Replacements in a minibinder against a Bacillota ClpX-type ZB domain-containing protein

Target sequence, possibly one domain of the full protein: MSFCELCRKNDIQVHLTISENKTIHICMECNNNFTANYMGIELSSFQPGIYEFSGIRGKKHIFNVQRRVSPMGIGYEANEVTKDGSPGFTVAVMDGVDCDQQLLLEKLKTKVKKTIFKRYLKKSFSPYGGKTISIKDSEVTGRFEYNEDNDTPKLVIDGKEFTWEEFGRMLNSYEGFQFQLKIMDITEDIK

Starting binder, 63 residues: MPRYKILKDNATVTIRREGGRTEIEFHFTVRPEDDPDPDEVLRMRWIFRELPNGEYDQRLEEL

The site comprised a target strand around Q13 to T17, a helical stretch from M28 to M39, and a patch around R68 to M72. The binder's fifth strand paired with the target strand through the backbones of Y56, Q58 and L60, while its other strands covered target Y38, M39, P71 and M72. Every structure and effect described here came from computational prediction, with nothing measured. Each mutant was made from the best design so far, called the reference, and compared with it.

E61I replaced a glutamate in the binder's fifth strand that rested against target S19. It was predicted to be neutral for binding. The isoleucine found no lasting partner, and binder R59 lost its hydrogen bond to target N21, so neither contact seemed essential.

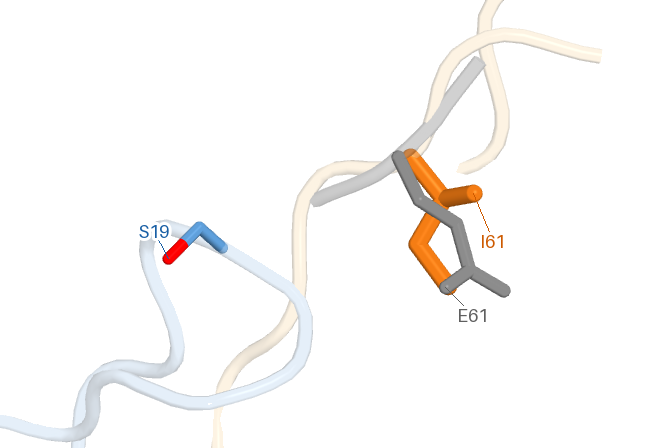
E61I beside target S19, with the old side chain in gray, the new one in orange and target residues in blue. Only one of the repeated predictions is pictured each time, with dashes for its possible hydrogen bonds; the description keeps to bonds found in a majority of the models.

F28I and E62A changed a phenylalanine lying on target P71 and a glutamate that grazed target S19. According to the prediction, this mutant bound no differently from the reference. A62 made no stable contact, but I28 still met P71 and binder W46 picked up target T35, Y38 and M39. An aliphatic side chain apparently could cover the proline too.

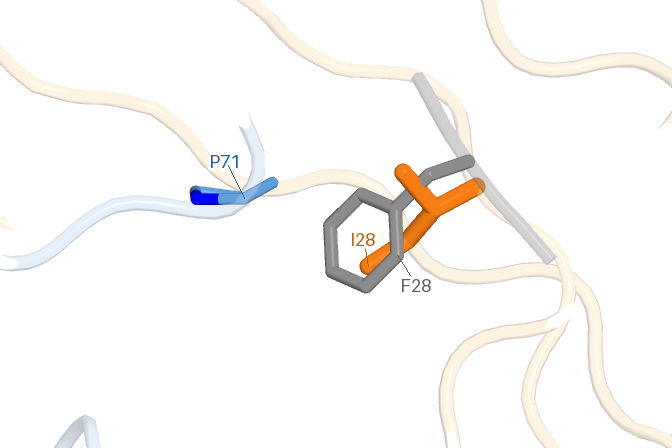
F28I with target P71.

Y4M and L60M altered residues that both leaned on target Y38 and made backbone hydrogen bonds, Y4 to target Y38 and G40, and L60 to target T17 and S19. The mutant came out level with the reference in the model. Both methionines still touched Y38, although the backbone bonds at position 60 disappeared. Keeping nonpolar contact with that ring may have been enough.

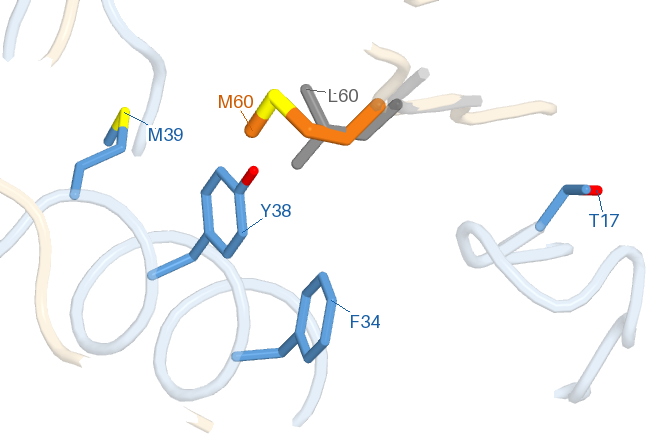
L60M among target T17, F34, Y38 and M39.

G20A and R59Y changed a loop glycine skimming target Y146 and an arginine that lay against target T17 and hydrogen bonded to N21. The modelled mutant associated as readily as the reference. A20 sat closer against Y146, Y59 kept only the T17 contact, and binder K8 gained a salt bridge to target D98, all without net benefit.

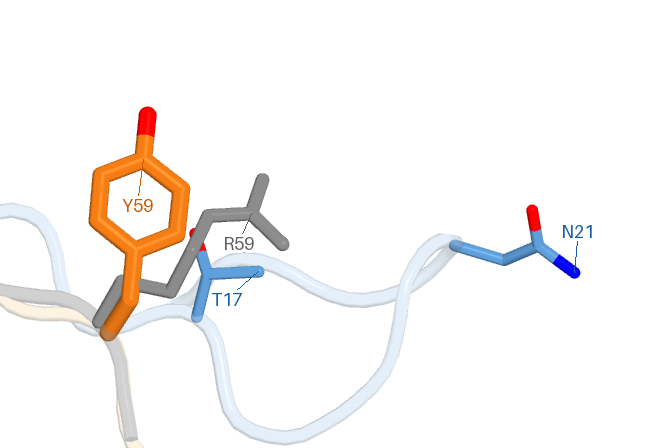
R59Y with target T17 and N21.

G19K and L60I replaced another glycine at the fringe of target Y146, and the leucine beside target Y38. Binding was expected to be stronger than the reference's, and this mutant became the new reference. K19 lay against Y146, while I60 kept the Y38 contact and the backbone bonds to target T17 and S19. Lysine's long aliphatic stem can cover an aromatic ring, and beta-branched isoleucine favors strands, so either could have helped.

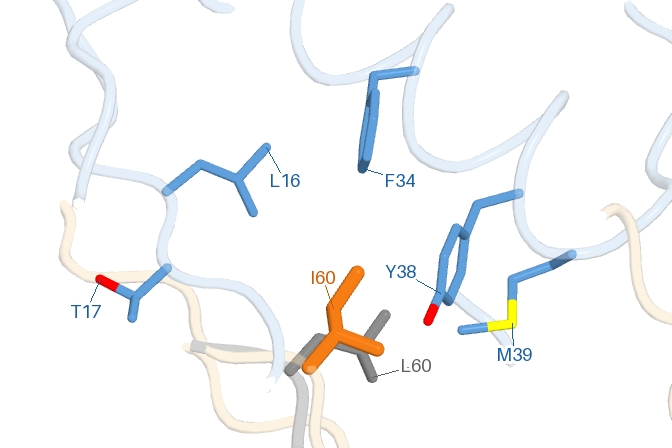
L60I among target L16, T17, F34, Y38 and M39.

R3V and F28M removed an arginine hydrogen bonded to the backbone of target N37 and a phenylalanine that now touched target M39 and P71. Predicted affinity did not move appreciably. V3 only brushed target N37, Y38 and G40, and the new methionine kept P71. The arginine's bond looked dispensable, and position 28 again accepted another hydrophobic residue.

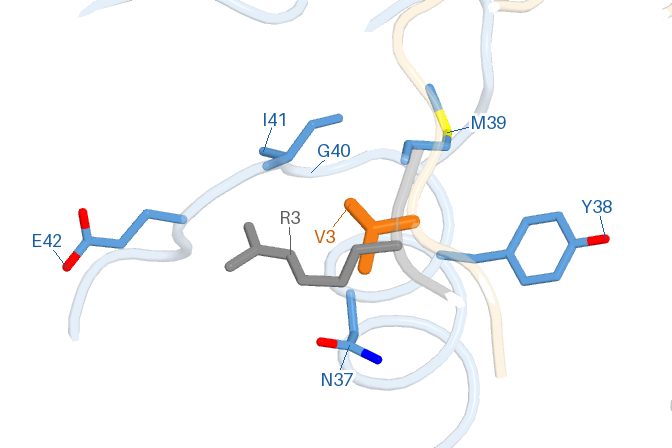
R3V beside the target stretch from N37 to E42.

Y4V and E62D shortened the tyrosine against target Y38 and the glutamate near target S19. The pair was predicted to be neutral. V4 retained its contact and backbone bond with Y38, though not the bond to target G40, and D62 remained peripheral. Position 4 did not seem to need an aromatic ring.

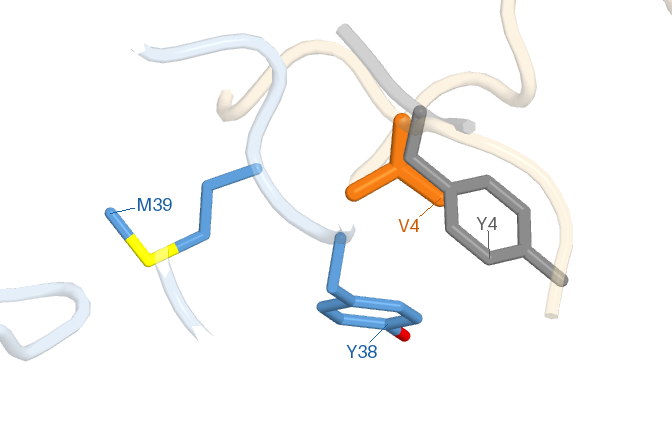
Y4V with target Y38 and M39.

K19M and Y56M replaced the lysine on target Y146 and a tyrosine that paired with target Q13 and H15, touched target M28 and hydrogen bonded to R68. The prediction had this mutant binding worse than the reference. M19 made only slight contact with Y146. M56 kept the strand pairing but met target V14 in place of M28 and R68. Losing the tyrosine's reach and hydroxyl was a plausible cause, though the lysine's removal could also have contributed.

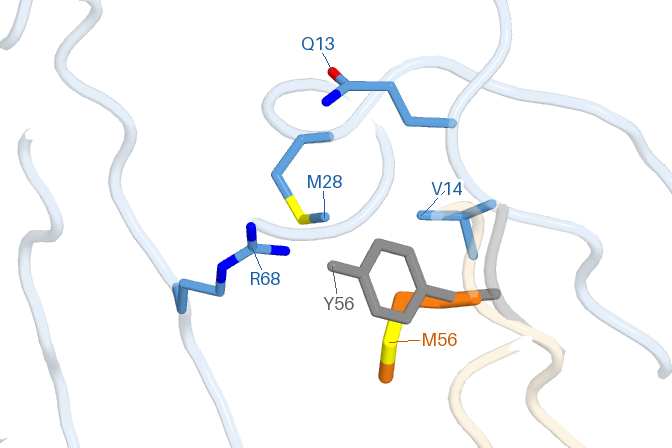
Y56M among target Q13, V14, M28 and R68.

M44S changed a methionine in the binder's fourth strand that by now only grazed target Y38. It came out even with the reference in the calculation. The serine touched Y38 and hydrogen bonded to it, while binder Y4 lost its contacts with that residue, so the gain and loss may have cancelled.

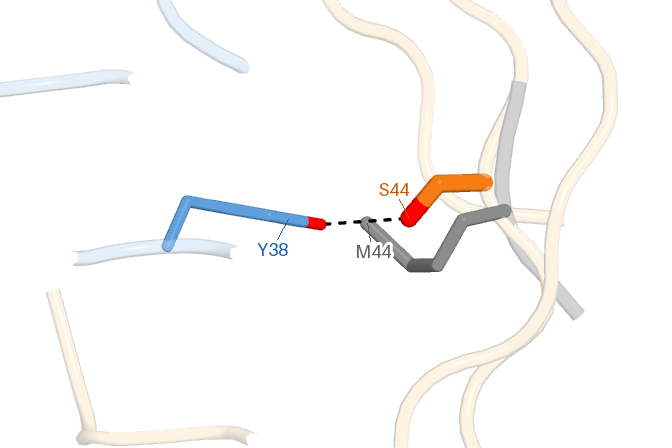
M44S with target Y38.

K8L replaced a binder loop lysine that had no consistent target contact. The modelled mutant associated less readily than the reference. The leucine just reached target P71 and nothing else changed appreciably, so the contacts did not explain the result.

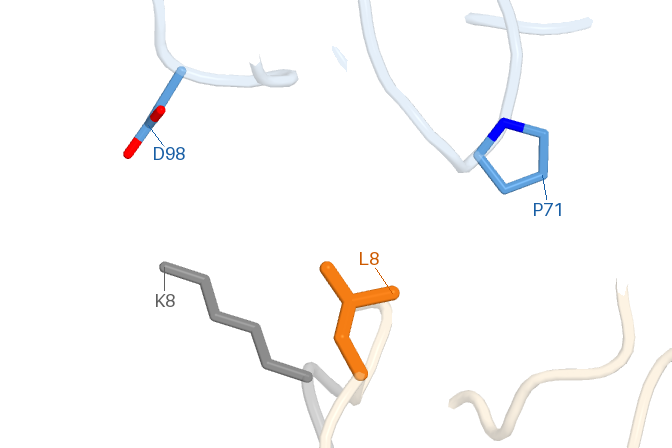
K8L near target P71 and D98.

R3I and F26L changed the arginine bonded to the backbone of target N37 and a phenylalanine covering target P71 and M72. Expected binding was on par with the reference's. I3 settled against target Y38, and L26 kept both of the phenylalanine's partners, suggesting that nonpolar coverage mattered more there than aromaticity.

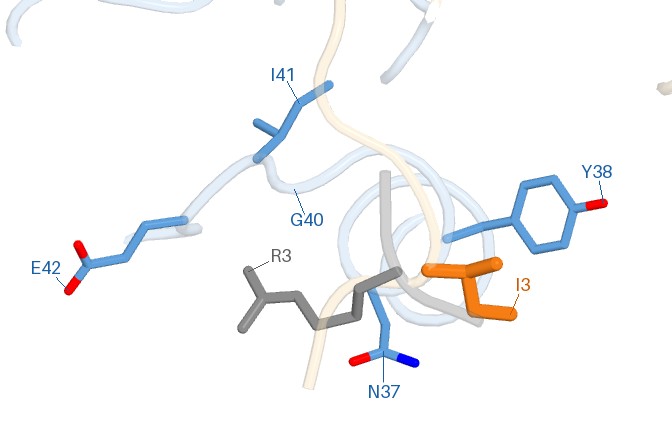
R3I with target N37, Y38, G40, I41 and E42.

F48Y added a hydroxyl to a binder ring in light contact with target M28 and R68. Predicted affinity moved downward. The tyrosine stayed marginally near R68 but left M28, and binder I6 lost target P71. The hydroxyl may have been awkward to accommodate, shifting the binder's sheet.

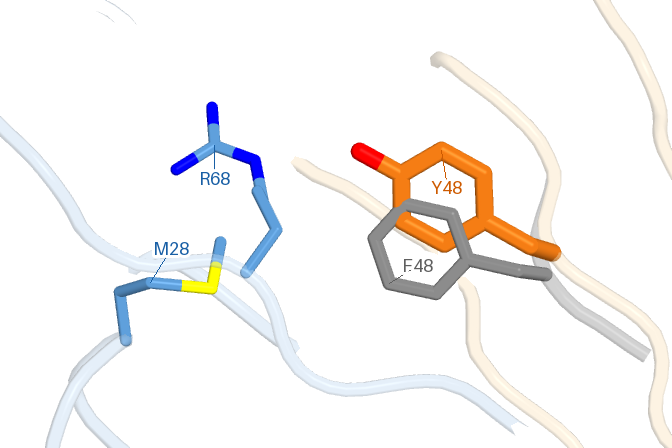
F48Y with target M28 and R68.

Y4F and F48Y together removed the hydroxyl from the ring against target Y38 and added one to the ring near target M28 and R68. The combination was predicted to be detrimental. F4 kept Y38 but lost the backbone bond to target G40. Y48 now hydrogen bonded to R68, yet binder I6 again lost target P71. Since F48Y had been unfavorable alone, it was the likelier cause, even with that new bond.

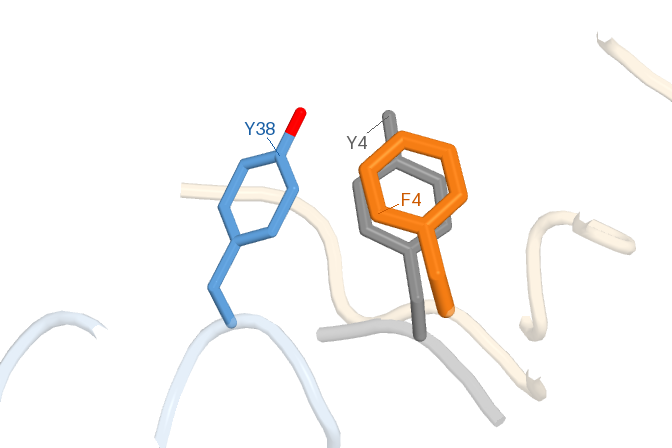
Y4F with target Y38.

Y56I and E61Q replaced the tyrosine spanning target M28 and R68 and the glutamate at the edge of target S19. By the prediction, this mutant bound worse than the reference. Q61 hydrogen bonded to target E20, while I56, like the earlier methionine, kept the strand pairing but traded M28 and R68 for target V14. Binder Y4 also lost its backbone bonds. The repeated pattern pointed to a preference for tyrosine at 56, although that position was never changed alone.

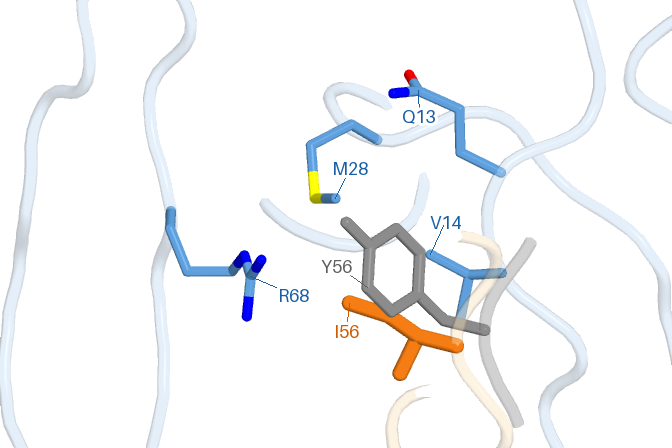
Y56I among target Q13, V14, M28 and R68.

I6W and I60S enlarged the residue touching target M39 and P71 and shrank the one that touched target Y38 and paired with T17 and S19. The mutant fell behind the reference in the model. W6 kept its partners and added target V97, whereas S60 met target F34 but lost Y38 and the backbone bond to S19. Serine probably left Y38 poorly covered, though crowding by the tryptophan could not be excluded.

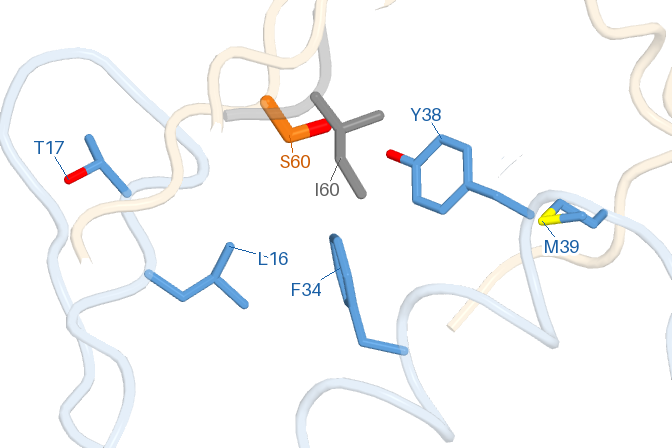
I60S among target L16, T17, F34, Y38 and M39.

Q58M replaced a glutamine that paired with target H15 and T17, touched L16, and hydrogen bonded to N31 and T35 in the target helix. The modelled mutant associated less readily than the reference. Methionine kept the pairing and the L16 contact but lost the bonds to the helix, and neighboring binder I60 lost its backbone bonds. A long, flexible side chain seemingly gave up polar contacts without fitting well enough to compensate.

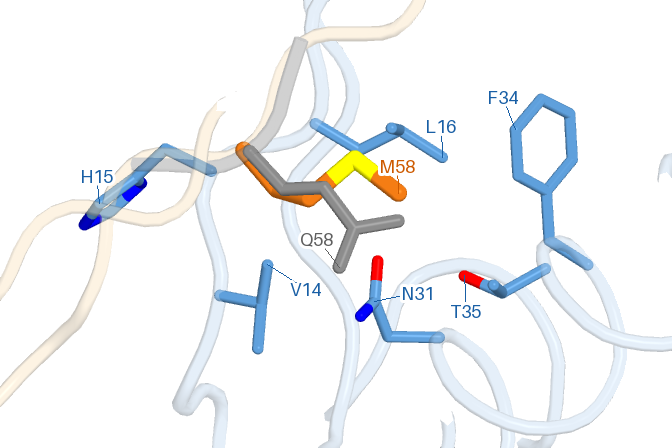
Q58M among target V14, H15, L16, N31, F34 and T35.

Q58I replaced the same glutamine, which lay on target L16 and bonded to N31 and T35. Binding was expected to be far stronger than the reference's, and this mutant became the new reference. Isoleucine also gave up those side-chain bonds, but it nestled against both target V14 and L16 with the strand pairing intact. Elsewhere, binder I6, M44 and W46 gained target I41, M39 and M72, respectively. As methionine was nonpolar too, the likely advantage was shape, with a compact, beta-branched residue suiting the strand and letting the surrounding sheet sit closer.

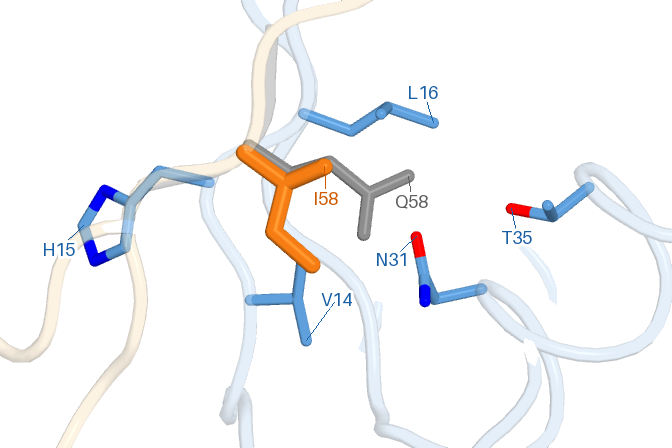
Q58I among target V14, H15, L16, N31 and T35.

A11R and R59T changed a loop alanine with no regular target partner and an arginine now only lightly touching target T17. Predicted affinity stayed about where it was. R11 hydrogen bonded to the backbone of target P71 and M72, T59 remained marginal, and binder I6 lost target I41. Bonds at an exposed rim compete with water, which may be why these added little.

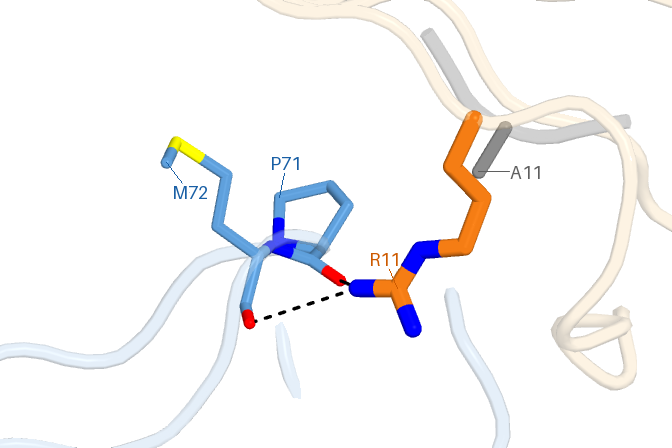
A11R with target P71 and M72.

The best design overall carried G19K, L60I and Q58I. It was predicted to bind far better than the starting binder, with a confidently modelled interface.

Final sequence: MPRYKILKDNATVTIRREKGRTEIEFHFTVRPEDDPDPDEVLRMRWIFRELPNGEYDIRIEEL

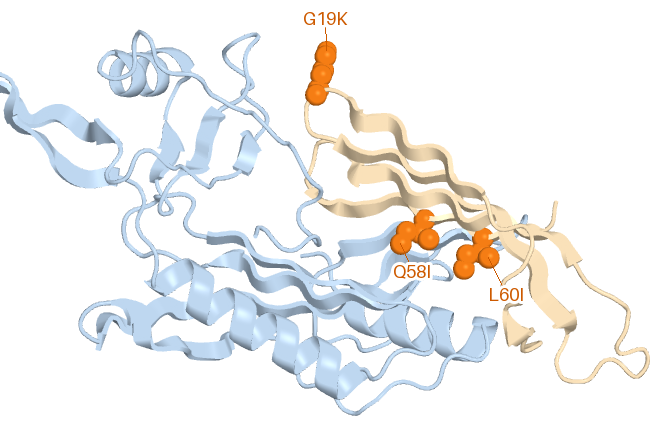
The whole final complex, with the target in pale blue, the binder in pale orange and the side chains that differ from the start as orange spheres.

The predictions favored a binder strand paired along target Q13 to S19, with positions 56, 58 and 60 carrying the interface. The clearest preference was for isoleucine at 58, against target V14 and L16. They also favored tyrosine at 56, reaching target M28 and R68, and a hydrophobic residue at 60 against target Y38. Isoleucine at 60 and lysine at 19, beside target Y146, earned their credit only as a pair. Binder I6, F26, F28 and W46 supplied nonpolar cover for target M39, P71 and M72, with room for aliphatic alternatives at 26 and 28. Positions 3, 4, 44, 59, 61 and 62 tolerated change.

The predictions argued against methionine at 58, tyrosine at 48 and leucine at 8. With less certainty, because the replacements came in pairs, they also disfavored losing Y56 and combining tryptophan at 6 with serine at 60. A well-fitting nonpolar side chain on the paired strand did more for predicted binding than any hydrogen bond added around the edge.